# Designing a Minibinder Against a Bacterial GST N-Terminal Domain

The target is a GST N-terminal domain-containing protein from Bacteria.

Target sequence: MTSLDLYTWKTSNGRKATIMLEECGLEYNVHPIDISTDMQFSDEFVAINPNSKIPALVDHNGPNGDRITIFESGAILMYLAEKTGLFMPTEPEKNTKLSSG

Starting binder, 84 residues: QDPHRRMRMSPGYAFLWVLDRLGVPATDEEFEKIRRYARRLEEELRRQGKPPELDVTEEELRELMREAAKEISRDLLRRFERAQ

Modelled complex:
């Protein structure tokens, strides 16, 4: 049912990811990775993020229904914003060649 | 990356984005106040008949975050100013 797994801890970066999921109205499972006990280096977490850093997000229903793993708080925020439509870059309209003469 | 590019974002995402971009940490209490401030902006936009979105450049968003921080926490404001 819930397709999002967030691996996080009570850090500012971890909190940003949790808050973003809540702002998006998304359901997710929270997997605490206690960095005070070095859980980020466990075989289980290294299999998710070889860089041993939290937060990490696994979306089992990503683009085209594929499983995707996203690391780094900024990338997680951008991913969730795009998934839910909360971020839409506005490009200046290009003035393409319109001169026929 | 272009600070003059216009972006359309919900207020809640926009504030998280700018703090993350500038590397500014916040306490749990400060994040809760940021969320409440963002919801107020959404409600105000809806009352005006507008989409609940900010349409801003990064420079404009930094100004909006500064105004929010003034209301939220003197310590958050100081950290924000130092990061710029």
């Amino acid at each position: 049912m819930t397709s999002l797994d967030l691996y996080t801890w009570k850090t500012s970066n971890g909190r940003k990811a949790t808050i973003m999921l809540e702002e998006c109205g998304l359901e997710y499972n929270v997997h605490p990775i206690d960095i005070s006990t070095d859980m980020q280096f466990s075989d289980e977490f290294v299999a998710i993020n070889p860089n041993s850093k939290i937060p990490a997000l696994v979306d089992h229903n990503g683009p085209n229904g594929d499983r995707i793993t996203i690391f780094e708080s900024g990338a997680i925020l951008m991913y969730l914003a795009e998934k839910t439509g909360l971020f839409m870059p506005t490009e200046p309209e290009k003035n393409t060649k319109l001169s026929s003469g | 990356q272009d600070p003059h590019r216009r972006m359309r974002m919900s207020p809640g995402y926009a504030f998280l984005w700018v703090l993350d971009r500038l590397g500014v940490p916040a306490t749990d209490e400060e994040f809760e106040k940021i969320r409440r401030y963002a919801r107020r902006l959404e409600e105000e936009l809806r009352r005006q008949g507008k989409p609940p979105e900010l349409d801003v450049t990064e420079e404009e968003l930094r100004e909006l975050m500064r105004e929010a921080a003034k209301e939220i926490s003197r310590d958050l404001l100081r950290r924000f100013e130092r990061a710029q």

Every structure and every outcome below was computed from predicted models; nothing was measured in the laboratory.

## The first strand and the target's 86–91 loop

The first variant combined R5I with M7W, at the start of the binder's first strand and in the loop just before it. It was computed to be unfavorable, ranking lower than the starting design, which remained the current lead. Arg5 had formed a salt bridge with target Glu91, whereas Ile5 only grazed target Thr90. Met7 had rested against target Phe87, and Trp7 moved to target Pro89. Binder Arg8 also lost its packing on target Met88. A likely contributor is the missing positive charge opposite Glu91, though the two mutations were not separated.

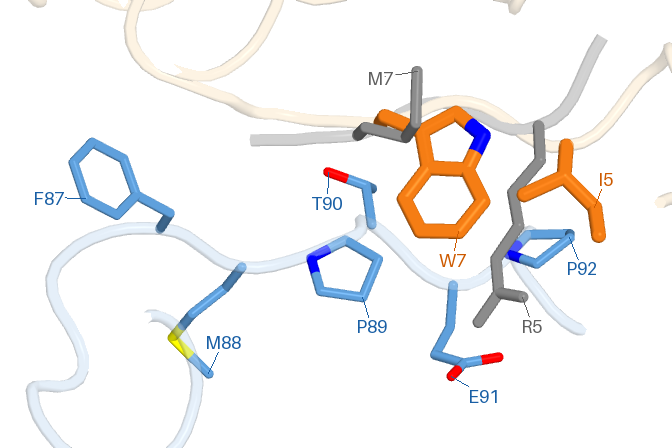
Close-up of R5I and M7W near target Phe87, Met88, Pro89, Thr90 and Glu91, with the old side chains in gray, the new ones in orange and the target's residues in blue. Throughout, dashed lines are the polar contacts of just the one model drawn; the description keeps to bonds found in a majority of the models.

The next variant carried a single mutation, M9F, in the same strand. It was predicted to be deleterious, so the current lead did not change. Met9 had packed on target Phe87, while Phe9 made only light contact with target Phe87 and Met88. Nearby, Arg6 lost its backbone hydrogen bond with target Thr90, and Met7 lost its packing on Phe87. The bulkier, stiffer aromatic ring may simply have fitted less well here than flexible methionine.

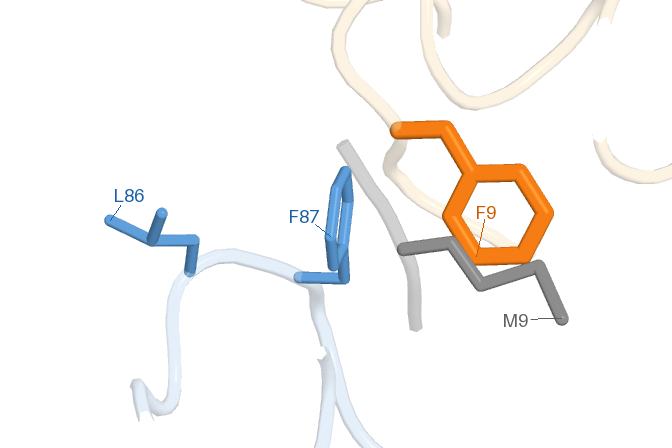
Close-up of M9F beside target Leu86 and Phe87.

## The strand together with the two helices

Another variant joined R6Y and M9F to Y13E, on the first helix. Its predicted effect was strongly negative, and the current lead stayed in place. The model gave no reliable placement for the new side chains, so only the old contacts can be discussed. Tyr13 had sat against target Met20, Leu77, Ala81 and Phe87, a mostly greasy patch. A negative charge is probably a poor match for that surface, although the other two mutations may have contributed.

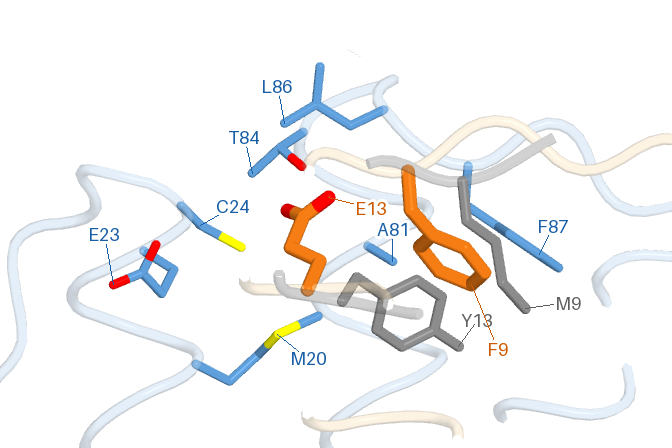
Close-up of M9F and Y13E near target Met20, Ala81, Leu86 and Phe87.

R6K, R8Q and P25A were then tried together, two in or near the strand and one in the loop between the helices. This variant ranked far lower than the current lead, which was kept. In the lead, Arg6 and Arg8 paired through their backbones with target Thr90 and Met88 and also packed on those residues, while Pro25 only brushed target Ser12. With no dependable pose for the variant, these contacts do not show which mutation did the harm.

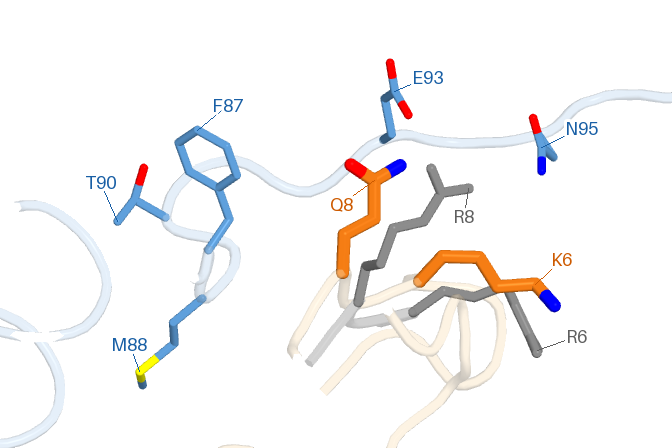
Close-up of R6K and R8Q near target Phe87, Met88 and Thr90.

The following variant paired R5K with L16A, the latter in the first helix. It was computed to be highly unfavorable, and the current lead was unchanged. Leu16 had packed on target Ile19 and Met20, and Arg5 had bridged to target Glu91. Lysine keeps the positive charge at position 5, so the greater loss may have come from shrinking Leu16 to alanine. That remains an inference, because the variant could not be placed confidently.

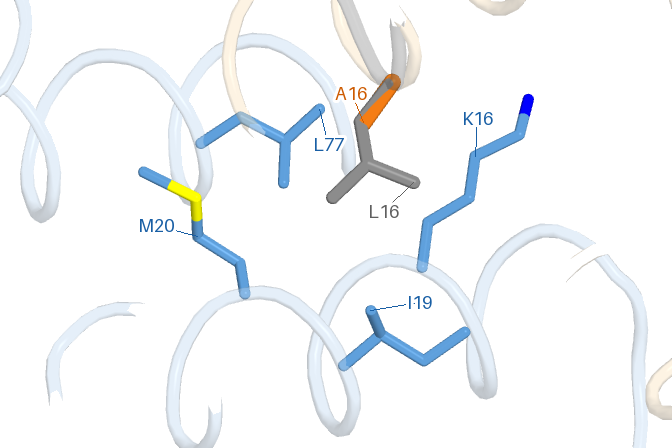
Close-up of L16A, with the variant laid onto the earlier design's pose, near target Lys16, Ile19, Met20 and Leu77.

S10Q and F31L came next, one at the end of the strand and one on the second helix. The variant was predicted to be much worse than the current lead, which carried on. Ser10 had made a backbone hydrogen bond with target Leu86. Phe31 had covered target Arg15, Lys16 and Ile19. Leucine is also hydrophobic, but it is smaller and lacks the flat aromatic face, which could matter against these residues. No trustworthy new contacts were available to test the idea.

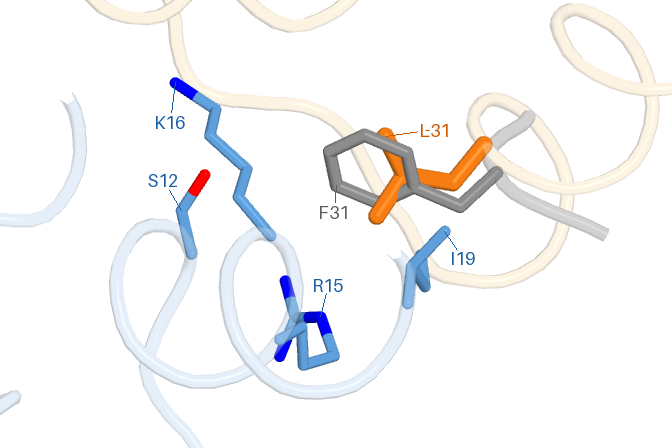
Close-up of F31L near target Ser12, Arg15, Lys16 and Ile19.

One variant changed all three regions at once: R8K, Y13H and F31Y. It was predicted to be severely deleterious, leaving the current lead as it was. The lead's Arg8 paired with and packed on target Met88, its Tyr13 filled the patch around target Met20, Leu77, Ala81 and Phe87, and its Phe31 lay on target Arg15, Lys16 and Ile19. Histidine is more polar than tyrosine and may suit the greasy patch less, but the pose was too uncertain to divide the blame.

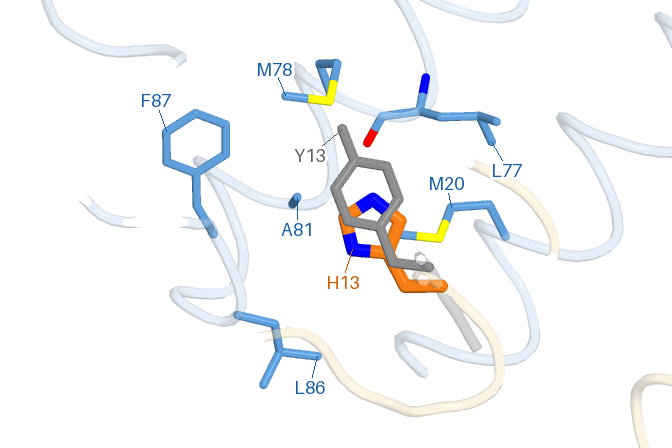
Close-up of Y13H near target Met20, Leu77, Met78, Ala81 and Phe87.

## The strand end and the face of the first helix

M9I and Y13V were introduced together. This variant ranked higher and became the current lead, with both mutations carried forward. The binder shifted on the target. Ile9 only lightly touched target Phe87, while Val13 packed on target Met20, Glu23 and Leu86. Trp17 gained packing on target Met88 and Pro89, but Arg6 and Arg8 lost their backbone pairing with the target. With contacts both won and lost, the better ranking has no single clear cause, and the two mutations cannot be credited separately.

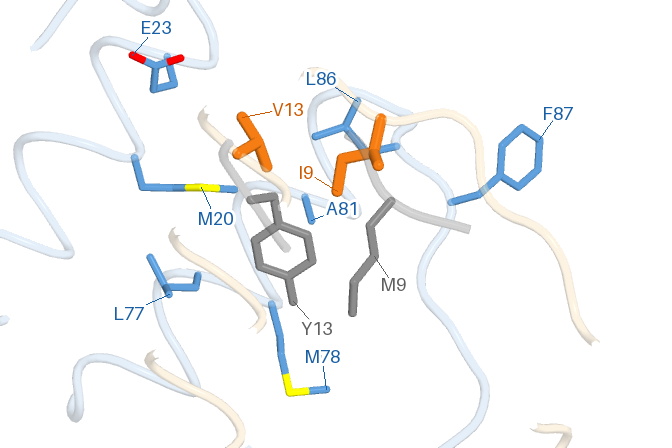
Close-up of M9I and Y13V near target Met20, Glu23, Leu77, Leu86 and Phe87.

On that new background, a variant combined Q1L with V13K. It was computed to be very unfavorable, and the current lead held. Gln1 had packed on target Thr90, and Val13 on target Met20, Glu23 and Leu86. Lysine could in principle have attracted Glu23, yet its charge probably sat poorly beside the hydrophobic neighbors. The model offered no confident pose to settle the matter, and Q1L may also have played a part.

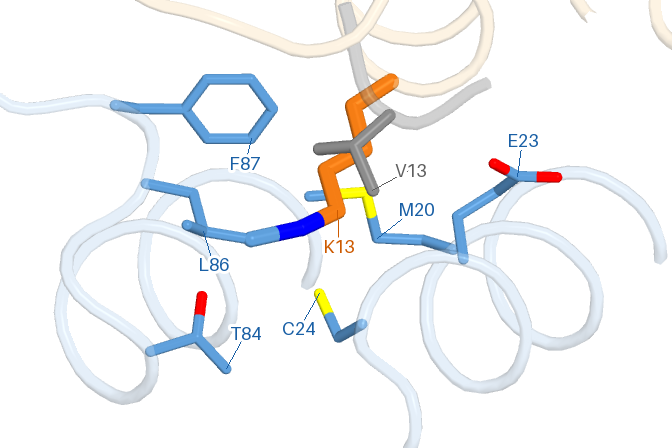
Close-up of V13K near target Met20, Glu23, Leu86 and Phe87.

L16R, L19Y and A26V were tested as a set. The predicted effect was strongly negative, so the current lead was retained. In the shifted pose, Leu16 packed on target Lys16, Ile19, Met20 and Leu77, Leu19 lightly met Lys16, and the backbone of Ala26 hydrogen-bonded to target Ser12. Arginine at position 16 would bring a positive charge toward the target's own Lys16, a plausible source of repulsion. The new contacts could not be resolved, nor could the three effects be separated.

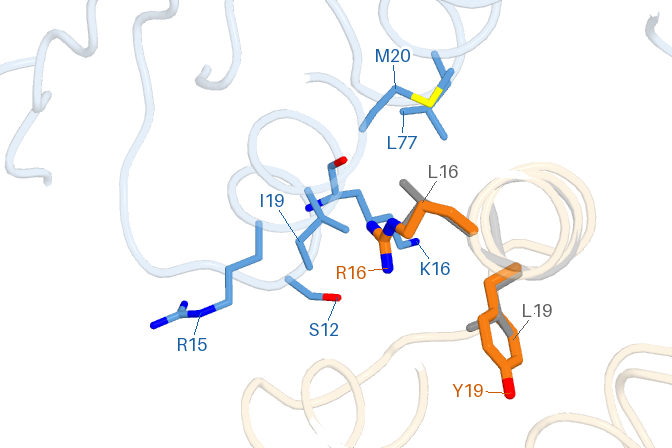
Close-up of L16R and L19Y, with the variant laid onto the earlier design's pose, near target Lys16, Ile19, Met20 and Leu77.

L16V was then examined alone. It was predicted to be neutral, ranking about level with the current lead, and it was not carried forward. Val16 still packed on target Lys16, Ile19 and Leu77, but no longer on Met20. The slightly shorter side chain kept most of the hydrophobic cover, which may be why little changed.

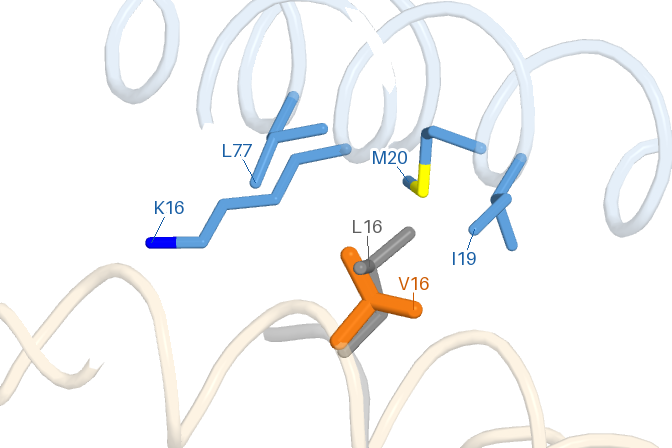
Close-up of L16V near target Lys16, Ile19, Met20 and Leu77.

## The loop between the helices

A lone mutation, P25E, followed in the loop that joins the two helices. It was predicted to be beneficial and became the current lead. Pro25 had barely met target Ser12, whereas Glu25 packed on it. Elsewhere, the Asp20 side chain gained a hydrogen bond to the backbone of target Gly74, and Phe31 gained packing on Ser12, while Met7 lost its contact with target Phe87. Because P25E was the only change, the predicted gain belongs to it, perhaps through closer contact around the polar Ser12.

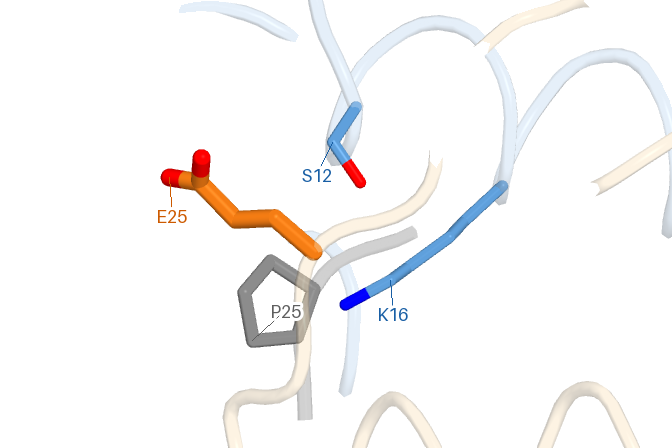
Close-up of P25E near target Ser12 and Lys16.

## The first helix's opening turn

S10R, G12V and V13F were combined where the strand leads into the first helix. The variant ranked higher than its predecessor, and all three mutations were carried into the current lead. Ser10 had no steady contact in the preceding pose, while Arg10 packed on target Leu86 and Phe87. Gly12 had only skimmed target Glu23, while Val12 packed on Glu23 and Phe87. Phe13 reached target Met20, Leu77, Met78, Ala81 and Phe87, well beyond Val13's packing on Met20. Binder Glu32 also gained a salt bridge with target Arg15, although Trp17 lost its packing on Met88 and Val24 its backbone hydrogen bond to Lys16. The added hydrophobic bulk probably helped, but no single mutation can claim the result.

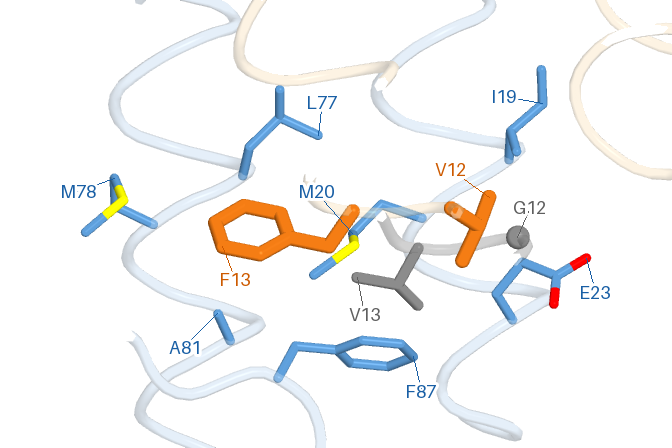
Close-up of G12V and V13F near target Met20, Glu23, Leu77, Met78, Ala81 and Phe87.

The next variant brought together R6Y, F13M and R39H. It was computed to be about as favorable as the current lead, which was not replaced. Met13 kept packing on target Met20, Leu77, Met78 and Ala81 but lost Phe87. His39 gained a hydrogen bond and packing with target Glu23, and Tyr6 lightly touched target Pro89 and Thr90. Against this, Glu32 lost its salt bridge with target Arg15. These exchanges may have roughly cancelled, with methionine still supplying hydrophobic cover.

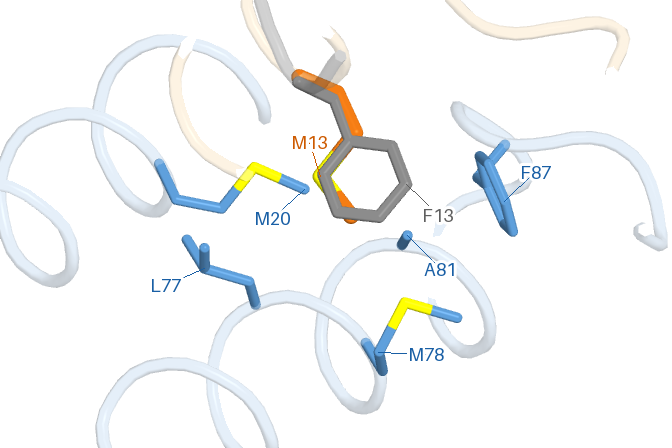
Close-up of F13M near target Met20, Leu77, Met78, Ala81 and Phe87.

## The helix faces around target Ser12, Arg15 and Ile19

L16I and E25G were made together. This variant was predicted to be harmful, and the current lead stayed. Ile16 kept target Lys16, Ile19 and Leu77 but lost Met20. Gly25 only grazed target Ser12, where Glu25 had packed, and the salt bridge from Glu32 to target Arg15 disappeared. Glycine's lack of a side chain is a reasonable suspect, though the pair was not split.

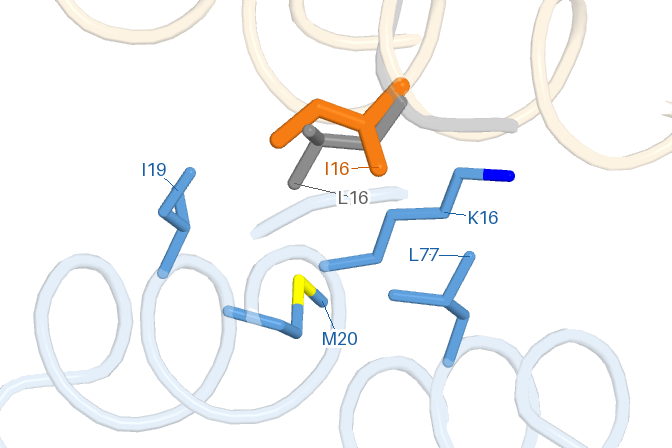
Close-up of L16I near target Lys16, Ile19, Met20 and Leu77.

D28E was tried alone on the second helix. Its predicted effect was neutral, and the current lead was kept. Glu28 preserved both the packing on target Arg15 and the salt bridge with it, as expected when the negative charge is retained. Glu32 lost its own bridge to the same arginine, but the ranking hardly moved.

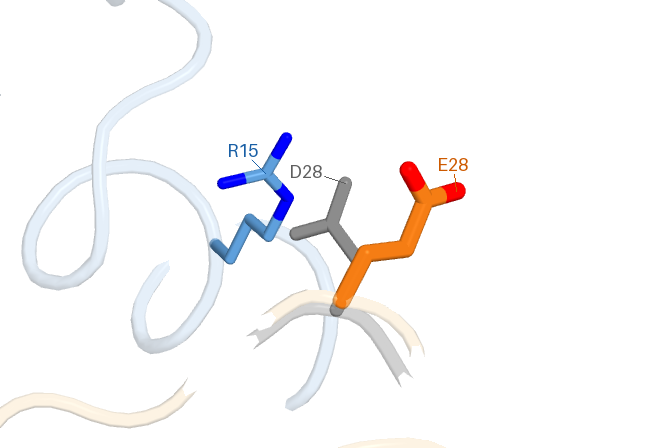
Close-up of D28E beside target Arg15.

## What this target wants from a binder

The overall best design was the one carrying M9I, S10R, G12V, Y13F and P25E relative to the start, and it was predicted to rank far above the starting binder.

Best design: QDPHRRMRIRPVFAFLWVLDRLGVEATDEEFEKIRRYARRLEEELRRQGKPPELDVTEEELRELMREAAKEISRDLLRRFERAQ

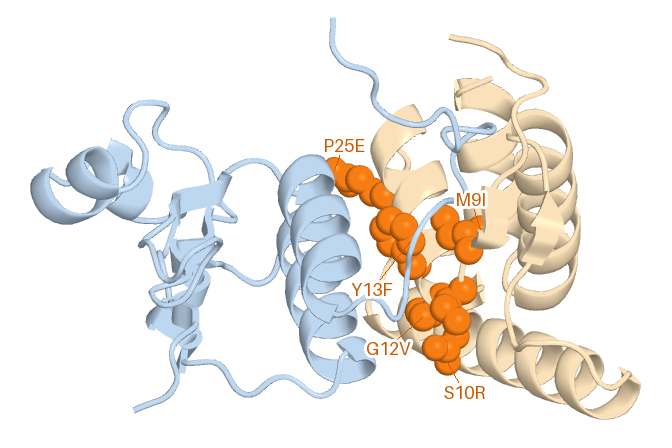
The whole final complex, with the target in pale blue, the binder in pale orange and the side chains that differ from the start shown as orange spheres.

The predictions favor a hydrophobic core on the first helix. Position 13 faces target Met20, Leu77, Met78, Ala81 and Phe87, and it appears to want an uncharged, greasy side chain: phenylalanine served in the best design, and methionine was tolerated in combination. Glutamate, lysine and histidine there all appeared in poorly ranked variants, though never alone. Position 16 wants a mid-sized aliphatic residue against target Lys16, Ile19 and Leu77. Leucine was kept and valine was neutral by itself, while alanine and arginine are best avoided, with the caveat that each came with other changes.

Around this core, charge should complement the target. Acidic residues at binder positions 20, 28 and 32 suit target Lys16 and Arg15, and position 28 accepted either aspartate or glutamate. Arg35 answers target Glu22 and Glu23, and Arg5 answers target Glu91. Phe31 covers target Ser12, Arg15, Lys16 and Ile19; leucine and tyrosine there fared badly, but only in company.

At the edges, glutamate at position 25 has the clearest support, since it was tested alone. Phenylalanine at position 9 is the clearest change to avoid in the strand, at least in the starting design. Arg10 and Val12 look promising beside target Phe87, but their separate value is unresolved.